# Designing a minibinder for a TPM domain-containing protein

The target was a TPM domain-containing protein from Lewinellaceae.

Target sequence: MLFVLPVCLTGQSESDYTRALARSLGGRTEVSVTSGRVDILTDVHAIEVDWAPKWKESIGQALWYGLQTNRRAGIILILRDPGDRKYFIQLNAALTHGGLEGKIKTWVYPDDFPDITPESRAAAPEQPAADQQYWLSTNSGKRHRRGCRWFAESRGRYCTVEEGVAAQCCH

Starting binder: QSEEKQIVSLFSRMSREDQVQFIEFVSKYNRRGQRLDDSPVGEVSSMSSSELAKRLLELMKGLSKDEREAYMLYFKAKFLQ

Backbone model:
Amino acid sequence: MLFVLPVCLTGQSESDYTRALARSLGGRTEVSVTSGRVDILTDVHAIEVDWAPKWKESIGQALWYGLQTNRRAGIILILRDPGDRKYFIQLNAALTHGGLEGKIKTWVYPDDFPDITPESRAAAPEQPAADQQYWLSTNSGKRHRRGCRWFAESRGRYCTVEEGVAAQCCH
Amino acid sequence: QSEEKQIVSLFSRMSREDQVQFIEFVSKYNRRGQRLDDSPVGEVSSMSSSELAKRLLELMKGLSKDEREAYMLYFKAKFLQ
Repeated sequence: MLFVLPVCLTGQSESDYTRALARSLGGRTEVSVTSGRVDILTDVHAIEVDWAPKWKESIGQALWYGLQTNRRAGIILILRDPGDRKYFIQLNAALTHGGLEGKIKTWVYPDDFPDITPESRAAAPEQPAADQQYWLSTNSGKRHRRGCRWFAESRGRYCTVEEGVAAQCCH
Repeated sequence: QSEEKQIVSLFSRMSREDQVQFIEFVSKYNRRGQRLDDSPVGEVSSMSSSELAKRLLELMKGLSKDEREAYMLYFKAKFLQ
């Protein structure tokens, strides 16, 4: 039996997180600049959003986009798996060693964003028909059984057993 | 984060000599794979900042080995370089 985290994180893209985080910070998403795209742009910060293990890459990107937008650089790391918190501490240690602690602001999801989720849990939609006891995720085309941790947790609809591709998480 | 701020604040209030000793102490136990809750309290009790060191050690017990290692690097970078 696999333990499920209280936050439903599987199947969601970095972009799903970025949109929710931008709303929380009052920023715009995916802002084009001469040499790239800024994940979140606020009045104060140009913010790179990354999965926690990619923290090293995020430093260069945050500095680059801060320069191009004349904003302070920012980084949000998303904790996806157990044990990812070390990457956030490592990020701050590296920034401090480099004299960048006051120049790059860091956040960590979910700690710095209580009550923010990349998608709201879908309200129980219409009562499904008797033969529609599965959930089809439109993002992946995967079919999930009732009882799967991802059932009704993604953008999608009720479906029959004959629709989509059986998700690996459902065996 | 309240816990992260508390960890950094406790360490920052220790003397420099005790800060160095604390890093060496935690790093030694981390390398050996020993549990901090089995650690000899005597080593931190001999520090001039022993009450701060004991409170910080209590917080370190709640962390993984990798998290403790990351904090020791952070402390070096922030307070001792």

All structures and effects described here come from computational prediction rather than measurement, and real binding may differ.

## Helices 1 and 5 against the target's helical face

We began with Lys78 to His in the binder's fifth helix, where the lysine lay against target Thr96 and formed a salt bridge with target Glu101. Predicted binding fell far below that of the starting design. The variant could not be placed reliably on the target, perhaps because histidine, shorter and mostly uncharged, is a poor partner for that glutamate. We kept the lysine.

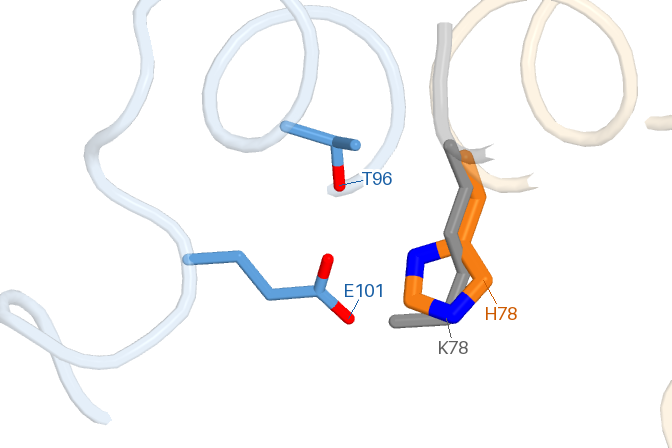
Lys78 to His beside target Thr96 and Glu101, with the old side chain in gray, the new one in orange and target residues in blue. These views use one predicted model apiece and draw its polar contacts as dashes; the text counts only contacts that most of the models share.

The second round combined Glu4 to Phe in helix 1 with Lys61 to Glu in helix 4. Glu4 only grazed target Phe88 and Asn92, and Lys61 had no consistent partner. In this variant, the modelled bond with the target was stronger, and it became our working design. Phe4 settled against target Phe88, Ile89 and Asn92, while Glu61 stayed free. An aromatic ring suits that largely nonpolar patch better than a carboxylate, making Phe4 the likelier contributor, though neither substitution was tried alone.

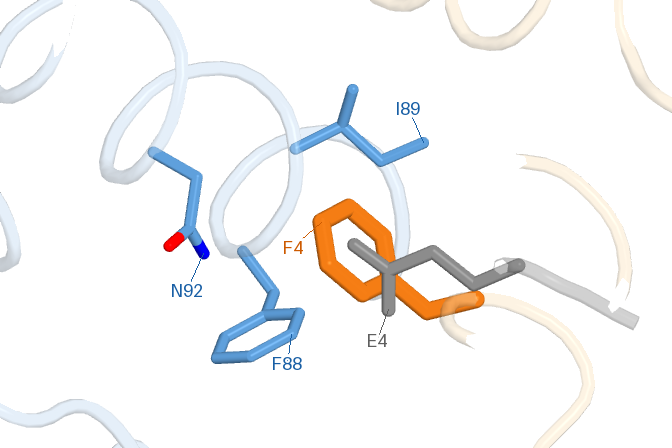
Glu4 to Phe beside target Phe88, Ile89 and Asn92.

Next came Ala77 to Val, at a helix 5 position resting on target Thr96 and His97. The variant was predicted to bind more strongly than the working design, and we carried it forward. Valine kept the same neighbors, so its extra methyl groups probably filled the space more snugly.

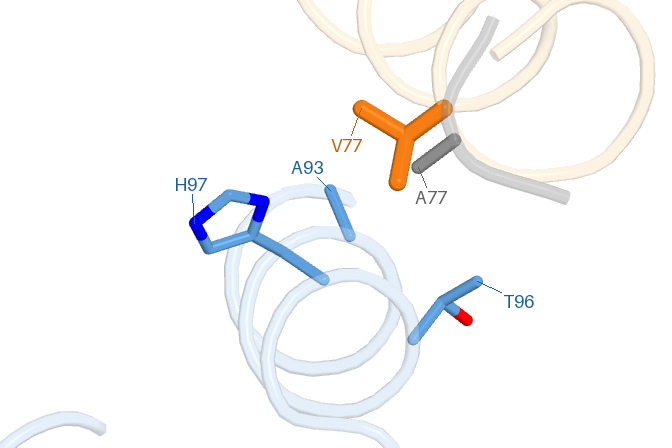
Ala77 to Val beside target Ala93, Thr96 and His97.

Round four paired Ser2 to His with Tyr71 to Asp. Ser2, at the binder's tip, brushed target Asp111 and Asp112, while Tyr71 leaned on target Ile89. The prediction was a large regression from the working design, and no trustworthy arrangement of the complex emerged. A charge next to a nonpolar isoleucine is a plausible cause, although His2 could have contributed.

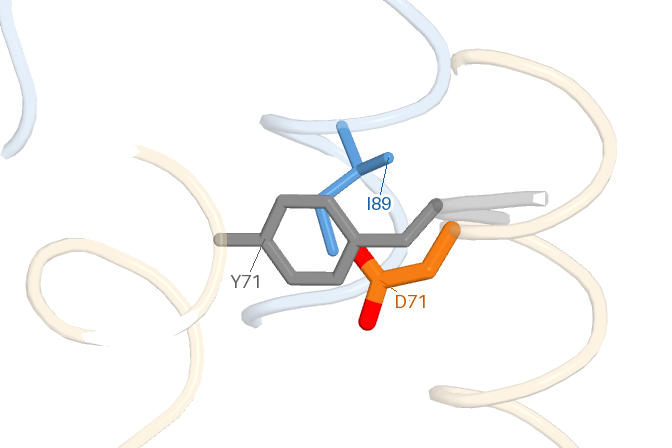
Tyr71 to Asp beside target Ile89.

Round five tried Asp66 to Glu and Tyr74 to Thr, both in helix 5. Asp66 formed a salt bridge with target Lys86. Tyr74 lay across target Asn92 and Ala93 and hydrogen-bonded to Glu101. Here the computed bond was much weaker, so we dropped both. Glu66 preserved the salt bridge, but Thr74 traded the tyrosine's contacts for a hydrogen bond to the backbone of target Ile89. Threonine probably could neither cover the same surface nor reach Glu101.

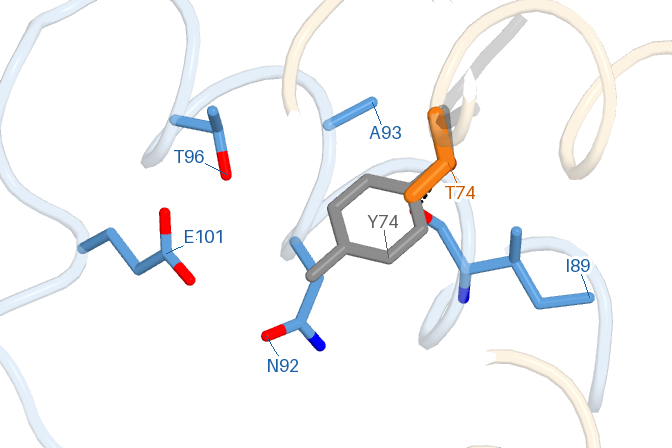
Tyr74 to Thr among target Ile89, Asn92, Ala93, Thr96 and Glu101.

## Helices 3 and 4

Round six brought Asp38 to Glu and Pro40 to Ala in helix 3, with Glu58 to Tyr in helix 4. None of the old residues had a regular target partner. The variant was a stronger predicted binder, and all three substitutions entered the working design.

Tyr58 now nestled against target Trp150 and Cys169, Glu38 skimmed target Gln168, and Ala40 stayed clear. The binder also shifted, forming salt bridges from its Glu3 to target Arg155 and its Glu51 to target Arg149, and bringing its Arg55 against Trp150. A ring meeting a tryptophan is an appealing explanation, but the gain belonged to the three substitutions together.

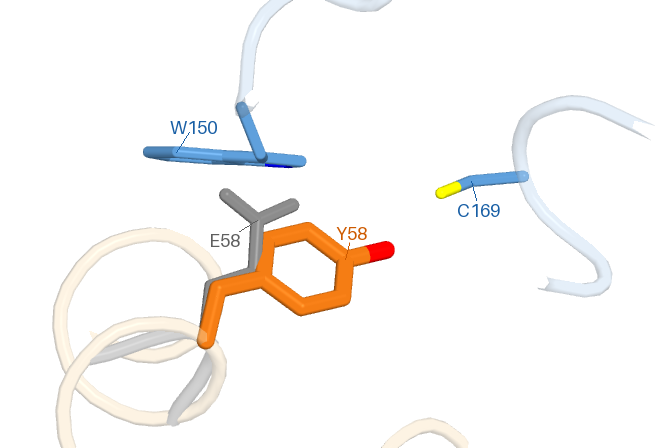
Glu58 to Tyr beside target Trp150 and Cys169, with the old binder laid onto the new pose.

## Around target Lys86 and Ile89

Round seven tested Glu67 to Tyr and Ala70 to Thr in helix 5. Glu67 ran along target Arg85, Lys86 and Ile89 and formed a salt bridge with Arg155, while Ala70 sat against Ile89. Modelled binding showed a large regression, and neither was kept. Tyr67 hydrogen-bonded to the backbone of target Gly83 and Arg85, and Thr70 still touched Ile89. The binder moved, losing the links that its Glu3, Glu51 and Arg55 had just gained. Removing an acid from basic surroundings may have hurt, as may crowding at position 70.

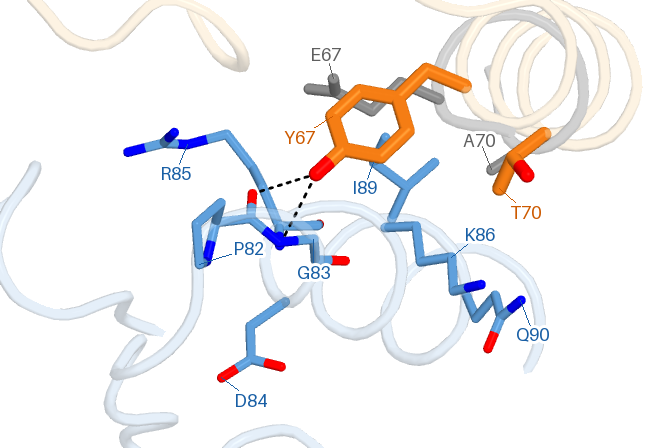
Glu67 to Tyr and Ala70 to Thr near target Gly83, Arg85, Lys86 and Ile89.

In round eight we made Leu59 to Phe and Ala70 to Arg. Leu59, in helix 4, rested on target Glu153 and Ser154, and Ala70 on Ile89. The expected bond was much weaker than in the working design, and the binder found no dependable position. A long, positive arginine seems ill suited to a small site beside Ile89 and near target Lys86, though Phe59 could share the blame.

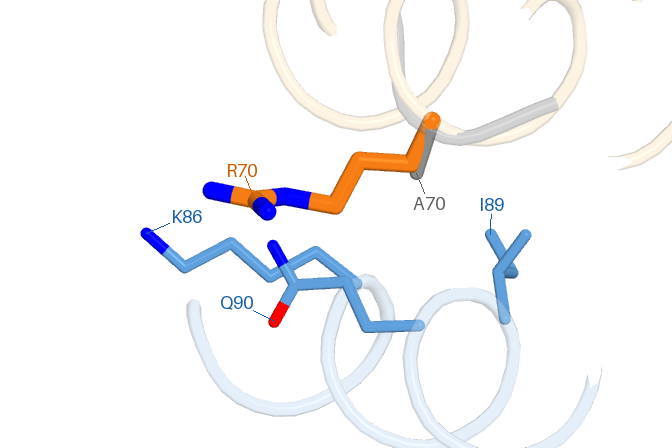
Ala70 to Arg near target Lys86, Ile89 and Gln90, with the variant laid onto the earlier design's pose.

## Helix 4, the adjoining loop and helix 5

Round nine changed only Leu59 to His, again at the contact with target Glu153 and Ser154. The variant was about the same as the working design in predicted binding, and we retained leucine. His59 made no lasting contact, and the binder shifted and lost the links from its Glu3, Glu51 and Arg55. The contacts did not explain why this cost so little, and it cautions us against treating those links as essential.

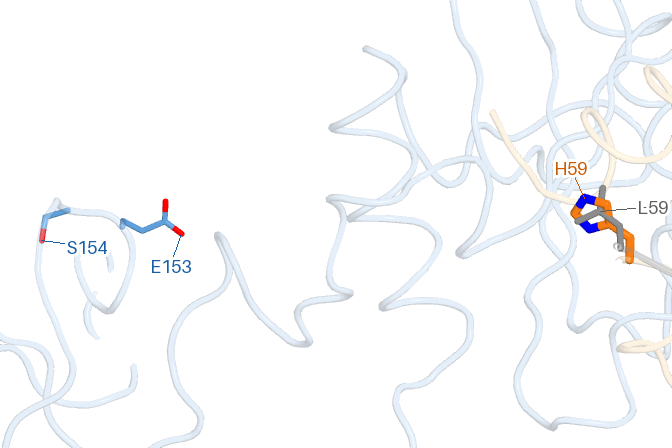
Leu59 to His beside target Glu153 and Ser154.

Round ten combined Leu63 to Phe with Glu67 to Asp. Leu63, in the loop before helix 5, hydrogen-bonded through its backbone to target Asn139, and Glu67 had its salt bridge with target Arg155. The calculation showed essentially no change, so the working design stood. Phe63 touched target Arg85 and Asn139, while Asp67 formed a salt bridge with Arg85 and a hydrogen bond to the Lys86 backbone. Binder Glu3 and Glu38 also found new polar partners. The shorter acid apparently managed by pairing with a different arginine.

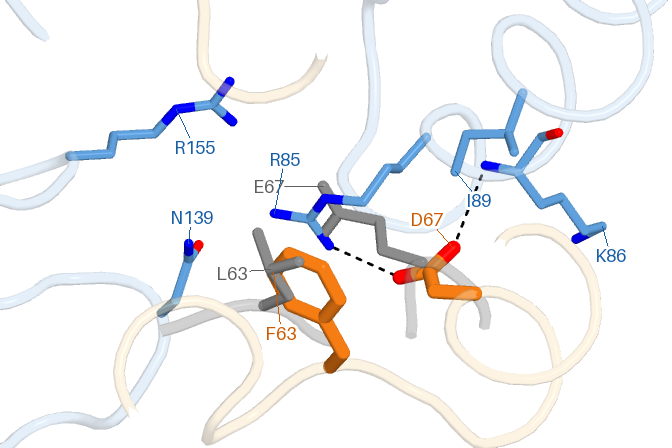
Glu67 to Asp and Leu63 to Phe near target Arg85, Lys86, Asn139 and Arg155.

Round eleven introduced Gln6 to Arg, Leu63 to Tyr and Gln81 to Ile. Gln6, in helix 1, hydrogen-bonded to target Glu153, Leu63 had its backbone link to Asn139, and the terminal Gln81 was unengaged. The modelled bond was weaker, and we set the variant aside. Arg6 and Ile81 found no stable partners, and Tyr63 lay against target Arg155. Binder Arg55 left Trp150, and binder Glu67 came away from Arg85 and Ile89. That loosening may explain the decline, but we could not assign it to one substitution.

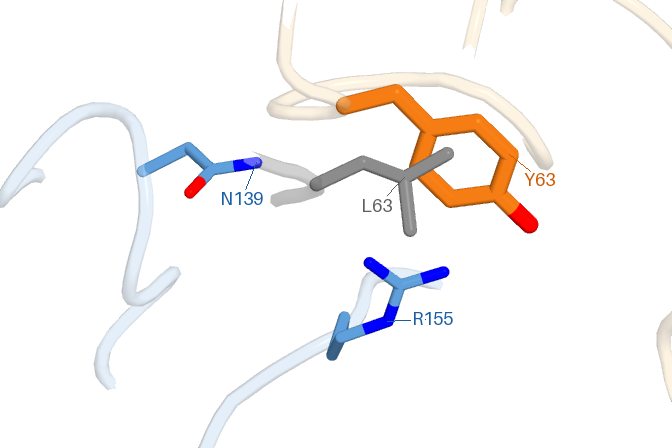
Leu63 to Tyr near target Asn139 and Arg155.

Round twelve tried Gln6 to Met, Glu51 to Ser and Asp66 to Glu. The old residues made polar links to target Glu153, Arg149 and Lys86, respectively. Predicted binding was little different from that of the working design, which we kept. Met6 and Ser51 lost their partners, and Glu66 touched Lys86 without a salt bridge. These links thus seemed dispensable in this combination. The tolerance of Glu66 also pointed to Thr74 as the likelier problem in round five.

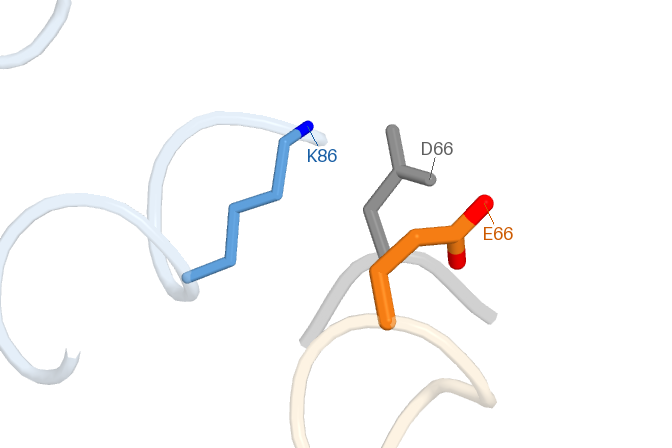
Asp66 to Glu beside target Lys86.

Round thirteen paired Glu67 to Arg with Gln81 to Phe. Glu67 lay among target Arg85, Lys86, Ile89 and Arg155, while Gln81 had no regular contact. The prediction was a regression, and we kept neither. Arg67 hydrogen-bonded to the backbone of target Pro82 and still touched Ile89, but put its positive charge close to Arg85. Phe81 remained free, and the binder shifted, giving up its Glu3, Glu51 and Arg55 links. Charge repulsion was a likely cause, consistent with aspartate having been tolerated here.

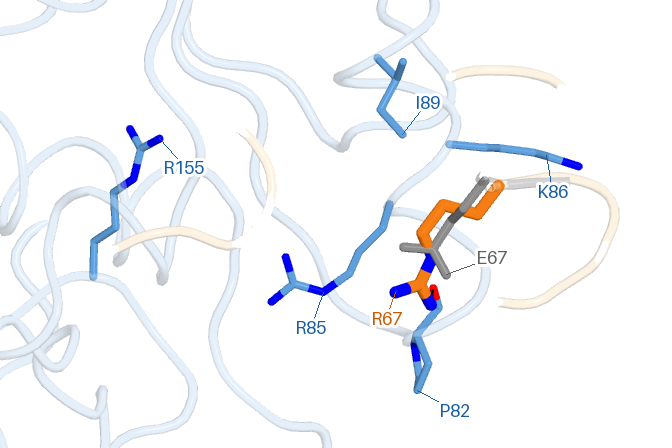
Glu67 to Arg among target Pro82, Arg85, Lys86, Ile89 and Arg155.

Round fourteen took Leu63 to Phe alone, at the loop position whose backbone bonded to target Asn139. The computed bond was about as strong as in the working design, so leucine stayed. Phe63 rested against target Arg155, and binder Ala70 gained contact with Lys86. The new packing may simply have offset the lost hydrogen bond.

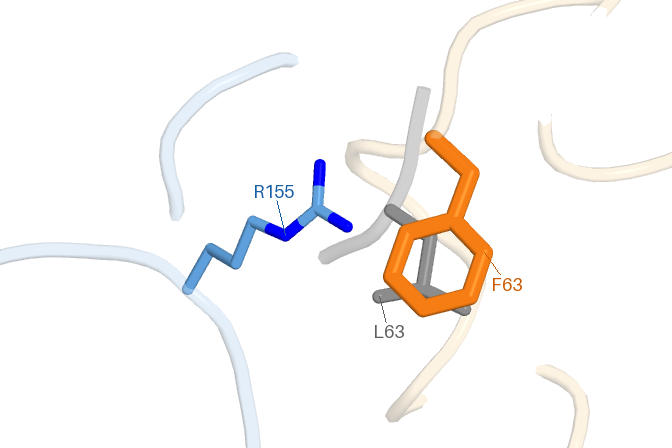
Leu63 to Phe beside target Arg155.

## Near target Trp150 and the helical face

Round fifteen combined Arg55 to Ile, Tyr58 to Phe and Tyr74 to Thr. Arg55 and Tyr58 both touched target Trp150, with Tyr58 also meeting Cys169, while Tyr74 spanned target Asn92, Ala93 and Glu101. This was a much weaker predicted binder, and we discarded it. It adopted a different pose, with Ile55 and Phe58 disengaged and Thr74 touching only Ala93. Thr74 had again accompanied a large loss, suggesting that the tyrosine mattered, although the Trp150 contacts disappeared too.

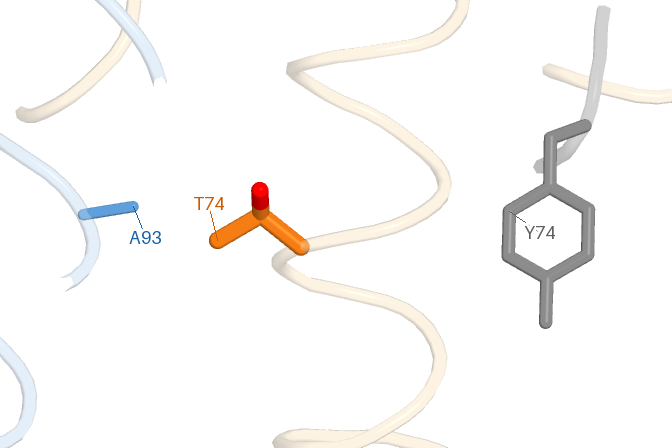
Tyr74 to Thr beside target Ala93, with the old binder laid onto the new pose.

Round sixteen made Glu51 to Pro, Lys54 to Ile and Ala70 to Val. Glu51 formed a salt bridge with target Arg149, Lys54 lightly touched Trp150, and Ala70 sat on Ile89. Modelled binding regressed, leaving the working design in place. Pro51 and Ile54 had no persistent contacts, Val70 reached target Gln90 as well as Ile89, and binder Glu38 hydrogen-bonded to the backbone of target Gln168. Since serine had been tolerated at 51, the lost salt bridge seemed an insufficient explanation. Proline may have disturbed helix 4, or valine may have crowded its site.

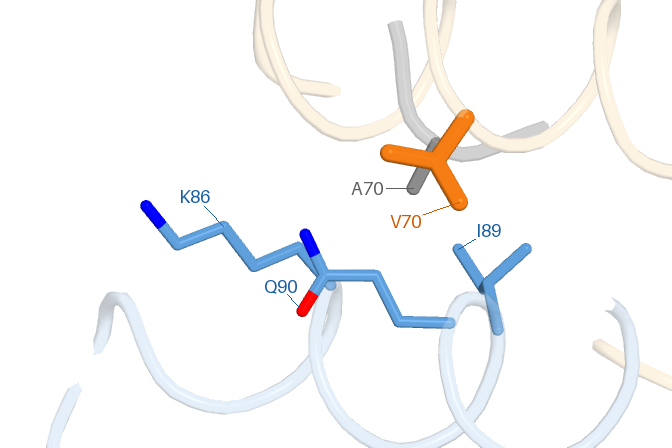
Ala70 to Val near target Lys86, Ile89 and Gln90.

Round seventeen tested Asp66 to Thr and Tyr71 to Phe, replacing a salt-bridge partner of target Lys86 and a ring against target Ile89. The expected bond was much weaker, and neither was adopted. Thr66 scarcely reached Lys86, Phe71 stayed on Ile89, and the binder shifted away from its Glu3, Glu51 and Arg55 links. Glu66 had managed without the salt bridge, so the cause may have been losing the negative charge altogether, or losing the tyrosine hydroxyl. The contacts did not settle which.

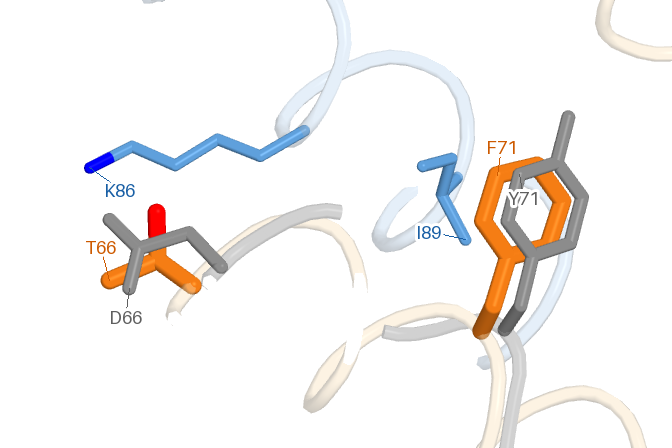
Asp66 to Thr and Tyr71 to Phe beside target Lys86 and Ile89.

## What the target asks of a binder

The best design was the one from round six, carrying Glu4 to Phe, Asp38 to Glu, Pro40 to Ala, Glu58 to Tyr, Lys61 to Glu and Ala77 to Val. It was predicted to bind far better than the starting design, with a confidently modelled interface.

Final binder: QSEFKQIVSLFSRMSREDQVQFIEFVSKYNRRGQRLDESAVGEVSSMSSSELAKRLLYLMEGLSKDEREAYMLYFKVKFLQ

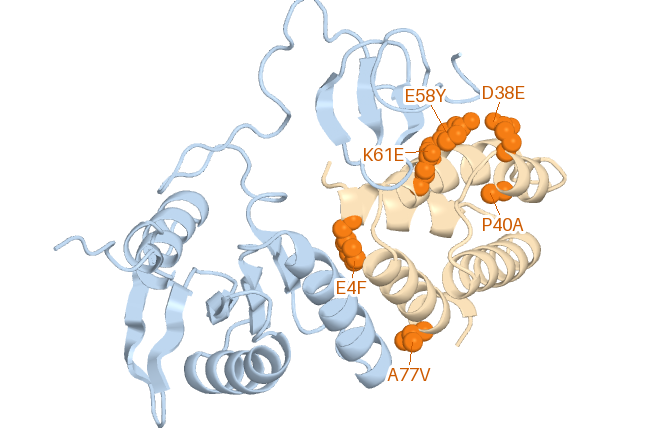
The whole final complex, with the target in pale blue, the binder in pale orange and side chains that differ from the start as orange spheres.

The predictions favored nonpolar cover for the target's helical face, with binder Phe4 against Phe88 and Ile89, Tyr71 against Ile89, Tyr74 over Asn92 and Ala93, and Val77 against Thr96 and His97. They also favored complementary charges around that face, with Lys78 toward target Glu101 and acids at binder positions 66 and 67 toward target Lys86 and the nearby arginines. On the target's loops, the preferred design placed Tyr58 against Trp150 and Cys169. Binder positions 6, 51, 59 and 63 tolerated some substitutions without a predicted gain.

The predictions argued against histidine at 78, threonine at 74, replacing Tyr71, removing the acid at 66 or 67, and enlarging Ala70. Of those warnings, only the first rested on a substitution made alone. The others were inferred from combinations.